Exploring a minibinder's interface with a Chloroflexota protein

The target is an immunity protein 63 domain-containing protein from Chloroflexota, possibly just one domain of it: MITLQELQFQVEELAKKIDAPAKFFPTFGMSKNDGTPNIEMNGKTYYYEAYDRDAVCIHRRTTRLPRLMYWIFENITHQMGFAYESAHRDPRVPLRKLAFQHQLELLEILQYQWRELREREIAEILDRHPYQYDLFQSKAE

The starting binder has 79 residues: MKTLEEILDEMKTKELFEFFVILKKAGVDENSEVFKSVVKELRKRIARIFFYAGLPIEGFDYSYDGLAKILKEYGLIIQ

The two are predicted to dock like this:
């Protein structure tokens, strides 16, 4: 089990491969209480939690560093995907579609297995919550 | 002196929803600044929850019943 400082170094080094902005990183031991994920360790367990006032946005734990690293980078690339969508907004395309596609491209750069895992998660999300093309169709032609 | 937006930003989401319910029951004009600001802030809180959970933020029900259902599901209000 590594220290929070060692974990932060690994996250920062890996984030360079996708030019991830530091503003999208989790905190390491000091929660911002604004929805930003925070990582804490207690015993052999990593806690990955995000709070927004009284809302629990994320509440996960694991003893496995690779699982924690996936959660961290899934969240970072998730934020990068929506930042990409916002900068390249197309009212003819559902917001989540552009964001998810960009996220998958970033995860593939980091690790192919992470892309595959996220693809399955996205498929499950879409099965329950399909894209809403009609809501974002534009008549701006 | 705090703006309305700063006051709402400091509120817990449960308190914010309770305030929304009070405004609705009192028949406050839905086009009023206070009503629109409360709805806007509630939408932000829900969008953030859904964003981190990977759930859609487009097309969800912003009605009173829709907001109450979502907030109850996430343990933010007691019914």
């Amino acid at each position: 089990m590594i220290t929070l400082q060692e974990l932060q170094f690994q996250v920062e080094e890996l984030a360079k491969k996708i030019d991830a902005p530091a503003k999208f990183f989790p905190t390491f031991g000091m929660s911002k209480n604004d929805g930003t994920p925070n990582i804490e360790m207690n015993g052999k367990t990593y806690y990955y939690e995000a709070y927004d006032r009284d809302a629990v946005c994320i509440h996960r734990r694991t003893t496995r560093l690779p699982r924690l690293m996936y959660w961290i980078f899934e969240n970072i690339t998730h934020q990068m995907g929506f930042a990409y969508e916002s900068a390249h907004r197309d009212p003819r395309v559902p917001l989540r579609k552009l964001a998810f596609q960009h996220q998958l491209e970033l995860l593939e750069i980091l690790q192919y297995q992470w892309r595959e895992l996220r693809e399955r998660e996205i498929a499950e999300i879409l099965d329950r919550h399909p894209y809403q093309y009609d809501l974002f169709q534009s008549k701006a032609e | 002196m705090k703006t309305l937006e700063e006051i709402l930003d400091e509120m817990k989401t449960k308190e914010l929803f309770e305030f929304f319910v009070i405004l609705k029951k009192a028949g406050v004009d839905e086009n009023s600044e206070v009503f629109k600001s409360v709805v806007k802030e509630l939408r932000k809180r829900i969008a953030r929850i859904f964003f981190y959970a990977g759930l859609p933020i487009e097309g969800f029900d912003y009605s009173y019943d829709g907001l109450a259902k979502i907030l109850k599901e996430y343990g933010l209000i007691i019914q």

At one end of the site, the target's charged D52, R53 and D54 meet binder residues including D9, T13 and R48. The binder's third helix also lies against target H78, Q79 and F82, and the loop after it reaches target R96 and H129. All structures and binding effects here come from computation, and none has been measured.

1. Problem: Say we engineer F51W+L55F into the binder. F51, in helix 3, rests against target H78, Q79 and F82, while loop residue L55 touches target H129. Gain, loss, or no real change in predicted binding? Solution: Loss, so the starting design remains the current lead. No reliable bound arrangement emerges. The larger rings may crowd the interface, but neither can be blamed individually.

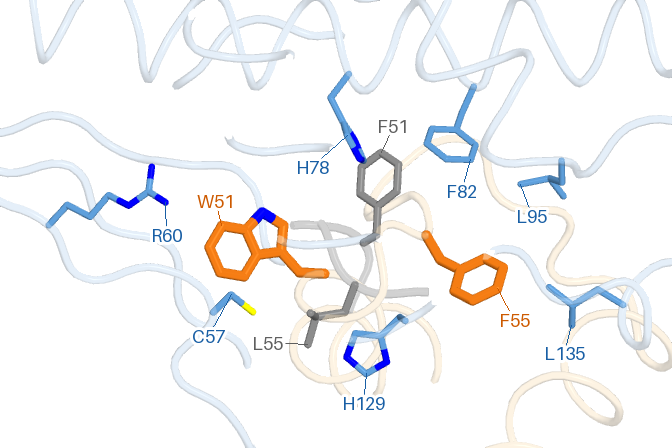
F51W+L55F near target H78, F82 and H129, with old side chains gray, new ones orange and target residues blue. Each close-up shows one of several predicted models, with close polar atoms joined by dashes; the text goes by what most predictions agree on, which may be fewer bonds.

2. Problem: Binder loop residues K12 and L55 touch target D54 and H129, respectively. Is predicted binding enhanced by K12W+L55E? Solution: No, diminished, and the binder cannot be placed with confidence. Removing a positive charge beside an aspartate could hurt, as could making a hydrophobic contact charged.

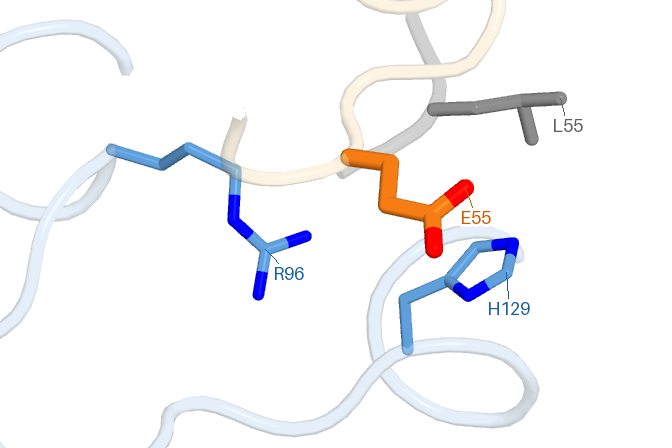
L55E beside target R96 and H129.

3. Problem: I78, in the binder's tail, makes no consistent target contact. Would I78K make modelled binding worse or better? Solution: Neither, and it is set aside. Lysine also stays clear of the target, which probably explains the indifference.

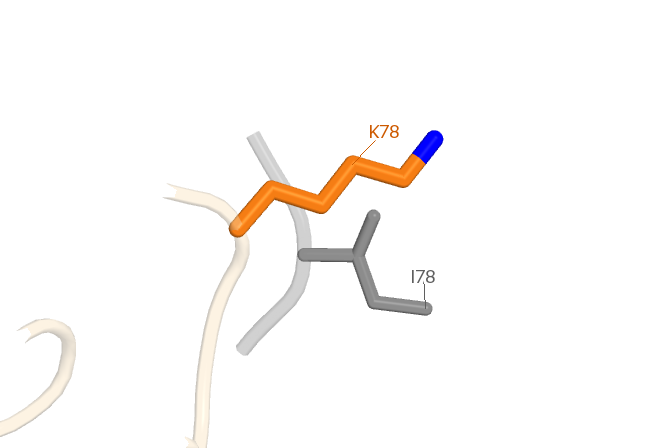
I78K, with no target residue close enough to draw.

4. Problem: Binder R45, in helix 3, leans on target R53 despite their shared charge, and loop residue L76 touches target D54 and A55. How does R45K+L76I affect the computed favourability of binding? Solution: It goes down, leaving no dependable complex to inspect. Charge and hydrophobicity are preserved, so side-chain shape may matter at one or both positions.

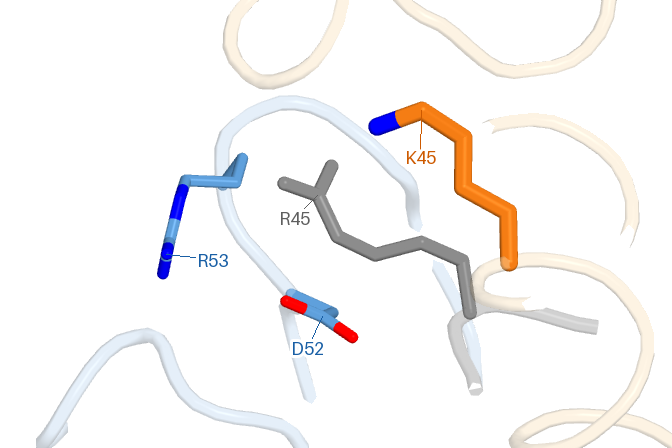
R45K beside target D52 and R53.

5. Problem: Binder G54, just after helix 3, only grazes target H78, F100 and I125. Is it true that G54N would leave binding unaffected? Solution: No, predicted binding rises sharply, and this becomes the current lead. N54 settles against target F100 and I125, hydrogen-bonds to R118 and makes a backbone hydrogen bond with R96. Asparagine seems to fill space that glycine leaves empty while offering the target a polar partner.

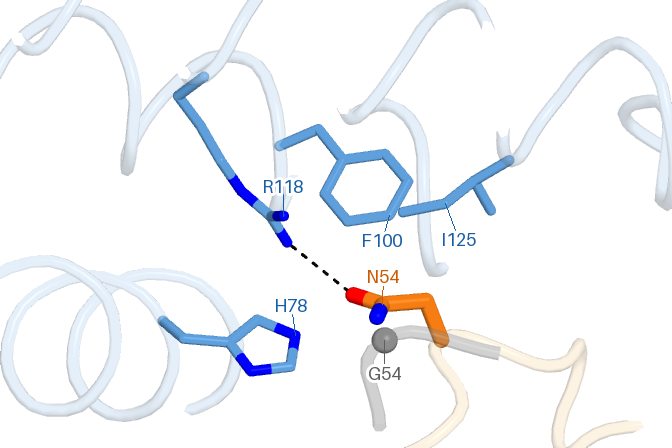
G54N among target H78, F100, R118 and I125.

6. Problem: Say we introduce K12S+G59N in the binder's loops. K12 touches target D54, while G59 has no regular partner. Gain, loss, or no real change? Solution: A predicted gain, and both are kept. S12 still touches D54. N59 hydrogen-bonds to target Q132 and the backbone of Y133 and L135, and lies against D134 and L135. Nearby, binder P56 gains contact with target L95 and Q132, though binder Y52 loses its packing against target G35. The new amide plausibly anchors the loop, but serine may contribute too.

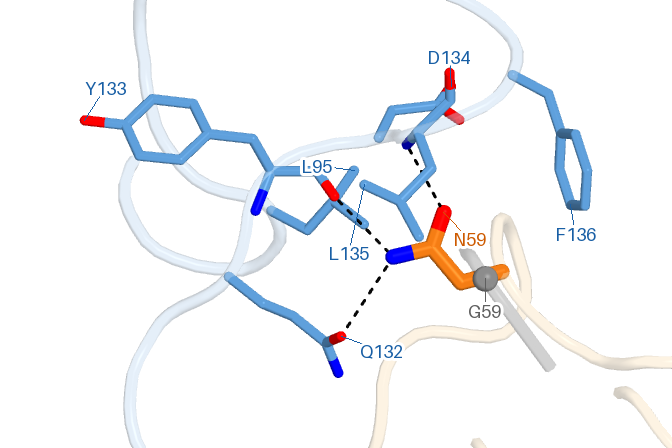
G59N alongside target Q132, Y133, D134 and L135.

7. Problem: Binder loop residue I57 has no lasting target contact, while L76 meets target D54 and A55. Does I57V+L76I enhance predicted binding? Solution: No, it diminishes it. V57 reaches target F82, but I76 merely brushes D54. Binder P56 and E58 lose their respective contacts with target Q132 and D134, and N59 loses its bond to target Y133, suggesting a less well seated loop.

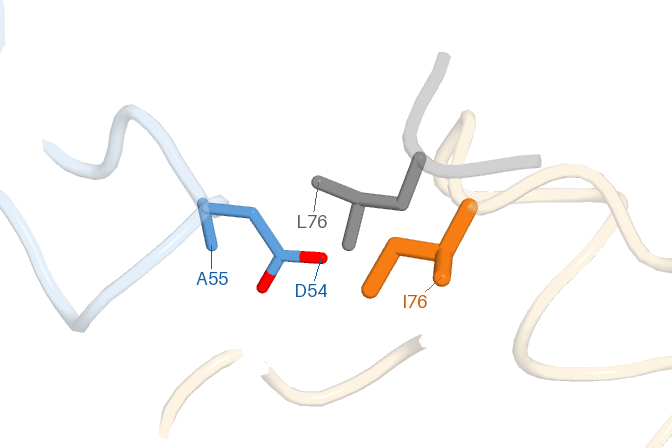
L76I beside target D54 and A55.

8. Problem: Neither F50 in binder helix 3 nor G66 in helix 4 consistently touches the target. Hypothetically, would F50K+G66N make binding worse or better? Solution: Neither, by prediction, so the current lead stands. Both new side chains stay off the interface, and contacts gained and lost elsewhere may cancel out.

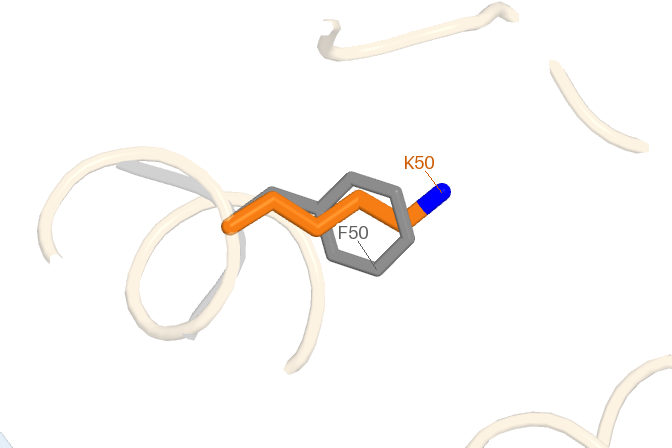
F50K, with no target residue within drawing range.

9. Problem: The binder's last residues, I78 and Q79, have no steady partners on the target. How does I78K+Q79N affect the computed favourability of binding? Solution: It goes up, and both join the current lead. Neither new residue engages the target, so contacts do not explain the gain. I78K alone was neutral, but in an earlier design, so the credit cannot simply go to Q79N.

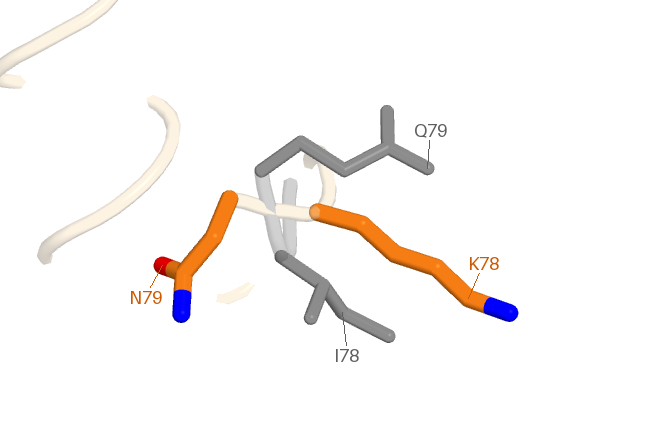
I78K+Q79N, with no target residue near enough to show.

10. Problem: Binder M11, in the loop after helix 1, skims target R53. Is it true that M11Y would leave predicted binding unaffected? Solution: Yes, essentially, and methionine stays. Tyrosine also just skims R53, so its ring apparently finds little to hold.

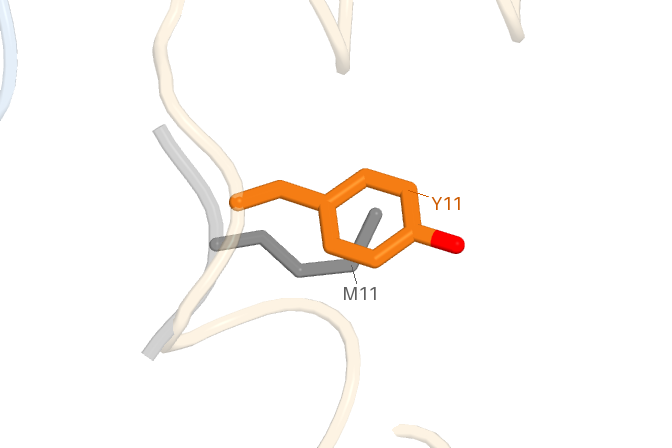
M11Y, shown without any target residue.

11. Problem: Say we make the binder loop mutations E58V+S63N. E58 rests on target L95, near the like-charged E85, while S63 makes no regular contact. Gain, loss, or no real change? Solution: A predicted loss. V58 hardly reaches L95 and N63 finds no partner, although binder I57 picks up target F82. Lost packing may outweigh any relief from repulsion, but the two mutations are not tested separately.

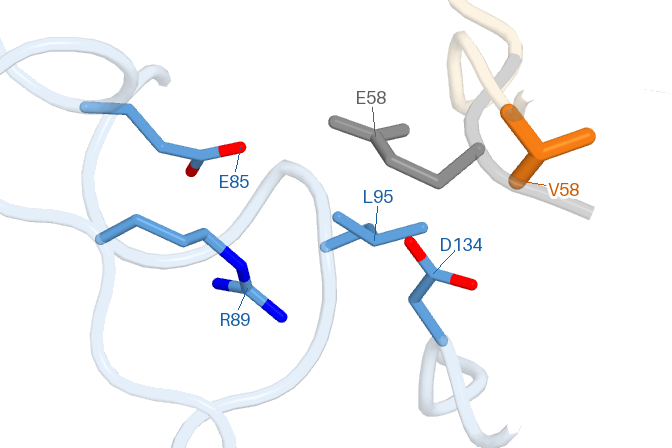
E58V near target E85, R89, L95 and D134.

12. Problem: Binder E41, in helix 3, lightly touches target R53. Is modelled binding enhanced by E41D? Solution: No, diminished. The shorter aspartate has no consistent target contact. Glutamate's extra reach may support an attraction to R53, though so faint a contact is thin evidence.

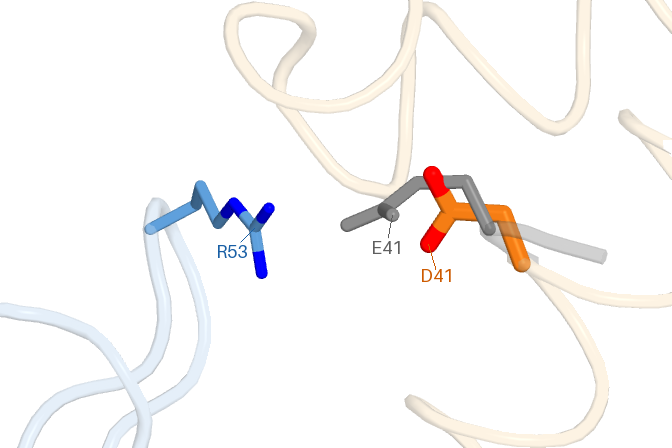
E41D near target R53.

13. Problem: Binder K14, in helix 2, makes a backbone hydrogen bond with target D54, and R45 lies against target R53. Would K14Y+R45Y make the binder worse or better? Solution: Far worse in predicted binding, with no trustworthy placement on the target. Trading two flexible, positive side chains for bulky rings may disturb both fit and charge balance around target D52 and D54.

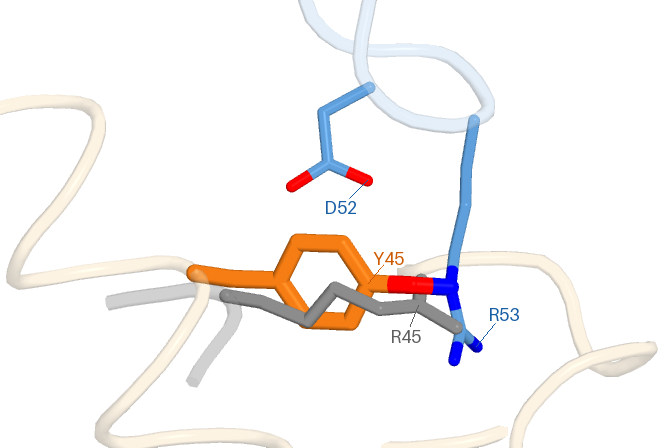
R45Y beside target D52 and R53.

14. Problem: Binder N54 hydrogen-bonds with target R96 and R118 and touches I125. How does N54W affect the expected favourability of binding? Solution: It goes down. Tryptophan keeps the backbone bond with R96, hydrogen-bonds to target H78, and presses against H78, F100, Q103, R118 and I125. However, the hydrogen bond to R118 is gone. A compact polar fit seems to matter more here than broad contact.

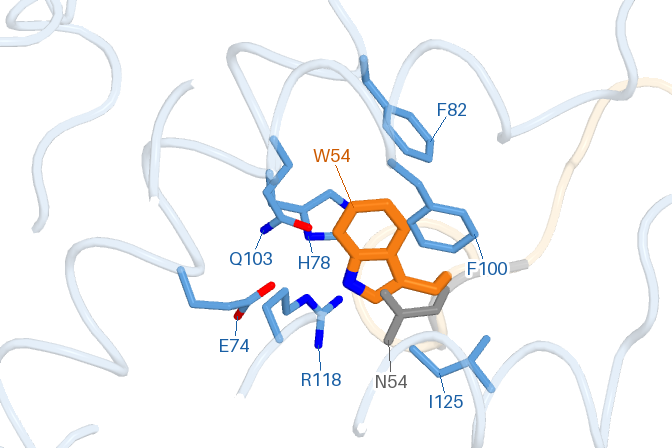
N54W among target H78, F100, Q103, R118 and I125.

15. Problem: I57V+L76I returns, now on a lead carrying I78K+Q79N. Binder I57 still lacks a steady contact, and L76 still meets target D54 and A55. Is it true that the pair would leave binding unaffected? Solution: No, predicted binding rises, and both are kept. V57 has no regular partner, and I76 rests on A55. The loop's contact losses from trial 7 do not recur. The altered tail may matter, or the predictions may simply vary; the mutated residues' own contacts do not settle it.

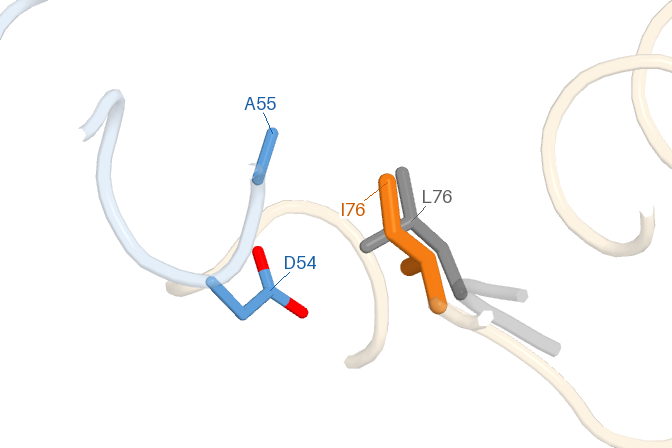
L76I next to target D54 and A55.

16. Problem: Say we engineer N59P into the binder, where N59 hydrogen-bonds to target Q132 and the backbone of Y133 and L135. Gain, loss, or no real change? Solution: A predicted loss. Proline touches target F136 but makes none of those bonds. The missing amide is the likely cause, and the rigid ring may also constrain the loop.

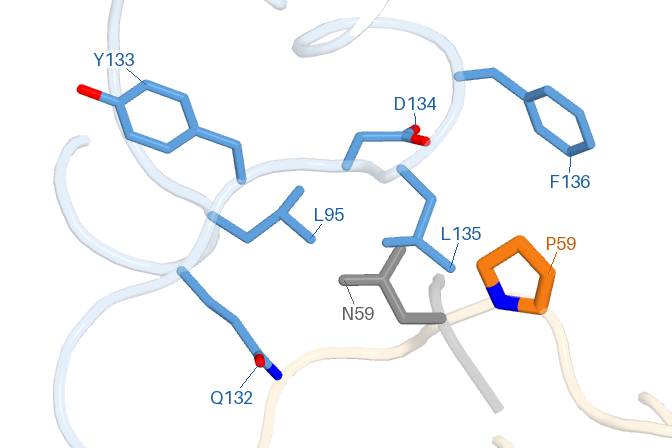
N59P alongside target Q132, Y133, L135 and F136.

The best design comes from trial 15, carries K12S+G54N+I57V+G59N+L76I+I78K+Q79N, and is predicted to bind far better than the start, with a confidently modelled interface: MKTLEEILDEMSTKELFEFFVILKKAGVDENSEVFKSVVKELRKRIARIFFYANLPVENFDYSYDGLAKILKEYGIIKN

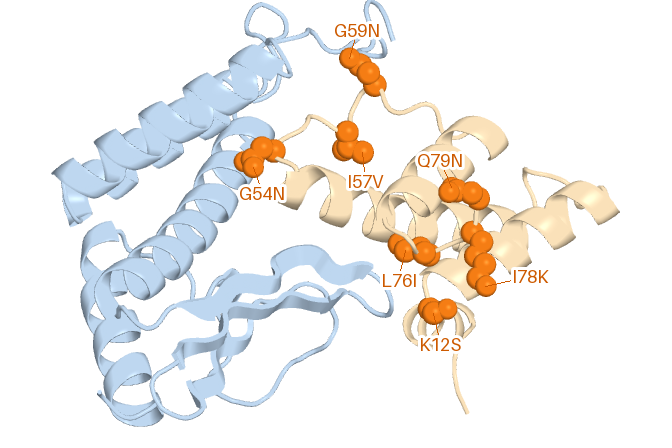
The final complex, with the target pale blue, the binder pale orange and side chains that differ from the start as orange spheres.

What does this target want? The predictions favor compact hydrogen-bonding side chains in the loop after the binder's third helix. The clearest cases are N54, which engages target R96, R118 and I125, and N59, which bonds to target Q132 and the neighbouring backbone. Around them, binder L55, P56 and E58 supply packing. In helix 3, aromatic F51 covers target H78 and Q79, while Y52 lies against target C57 and I58 and hydrogen-bonds to G35 and N75.

At the charged end, the favored design pairs binder D9 with target R53 and binder R48 with target D52, and holds target D54 through backbone bonds from binder T13 and K14. Serine is accommodated at binder position 12, while the I57V+L76I pair helps in only one of two backgrounds.

The predictions argue against glycine or tryptophan at binder position 54, proline at 59 and a shorter acid at 41. They also suggest caution in replacing binder K14, R45, F51, L55 or E58, although each of those losses comes from a pair of mutations.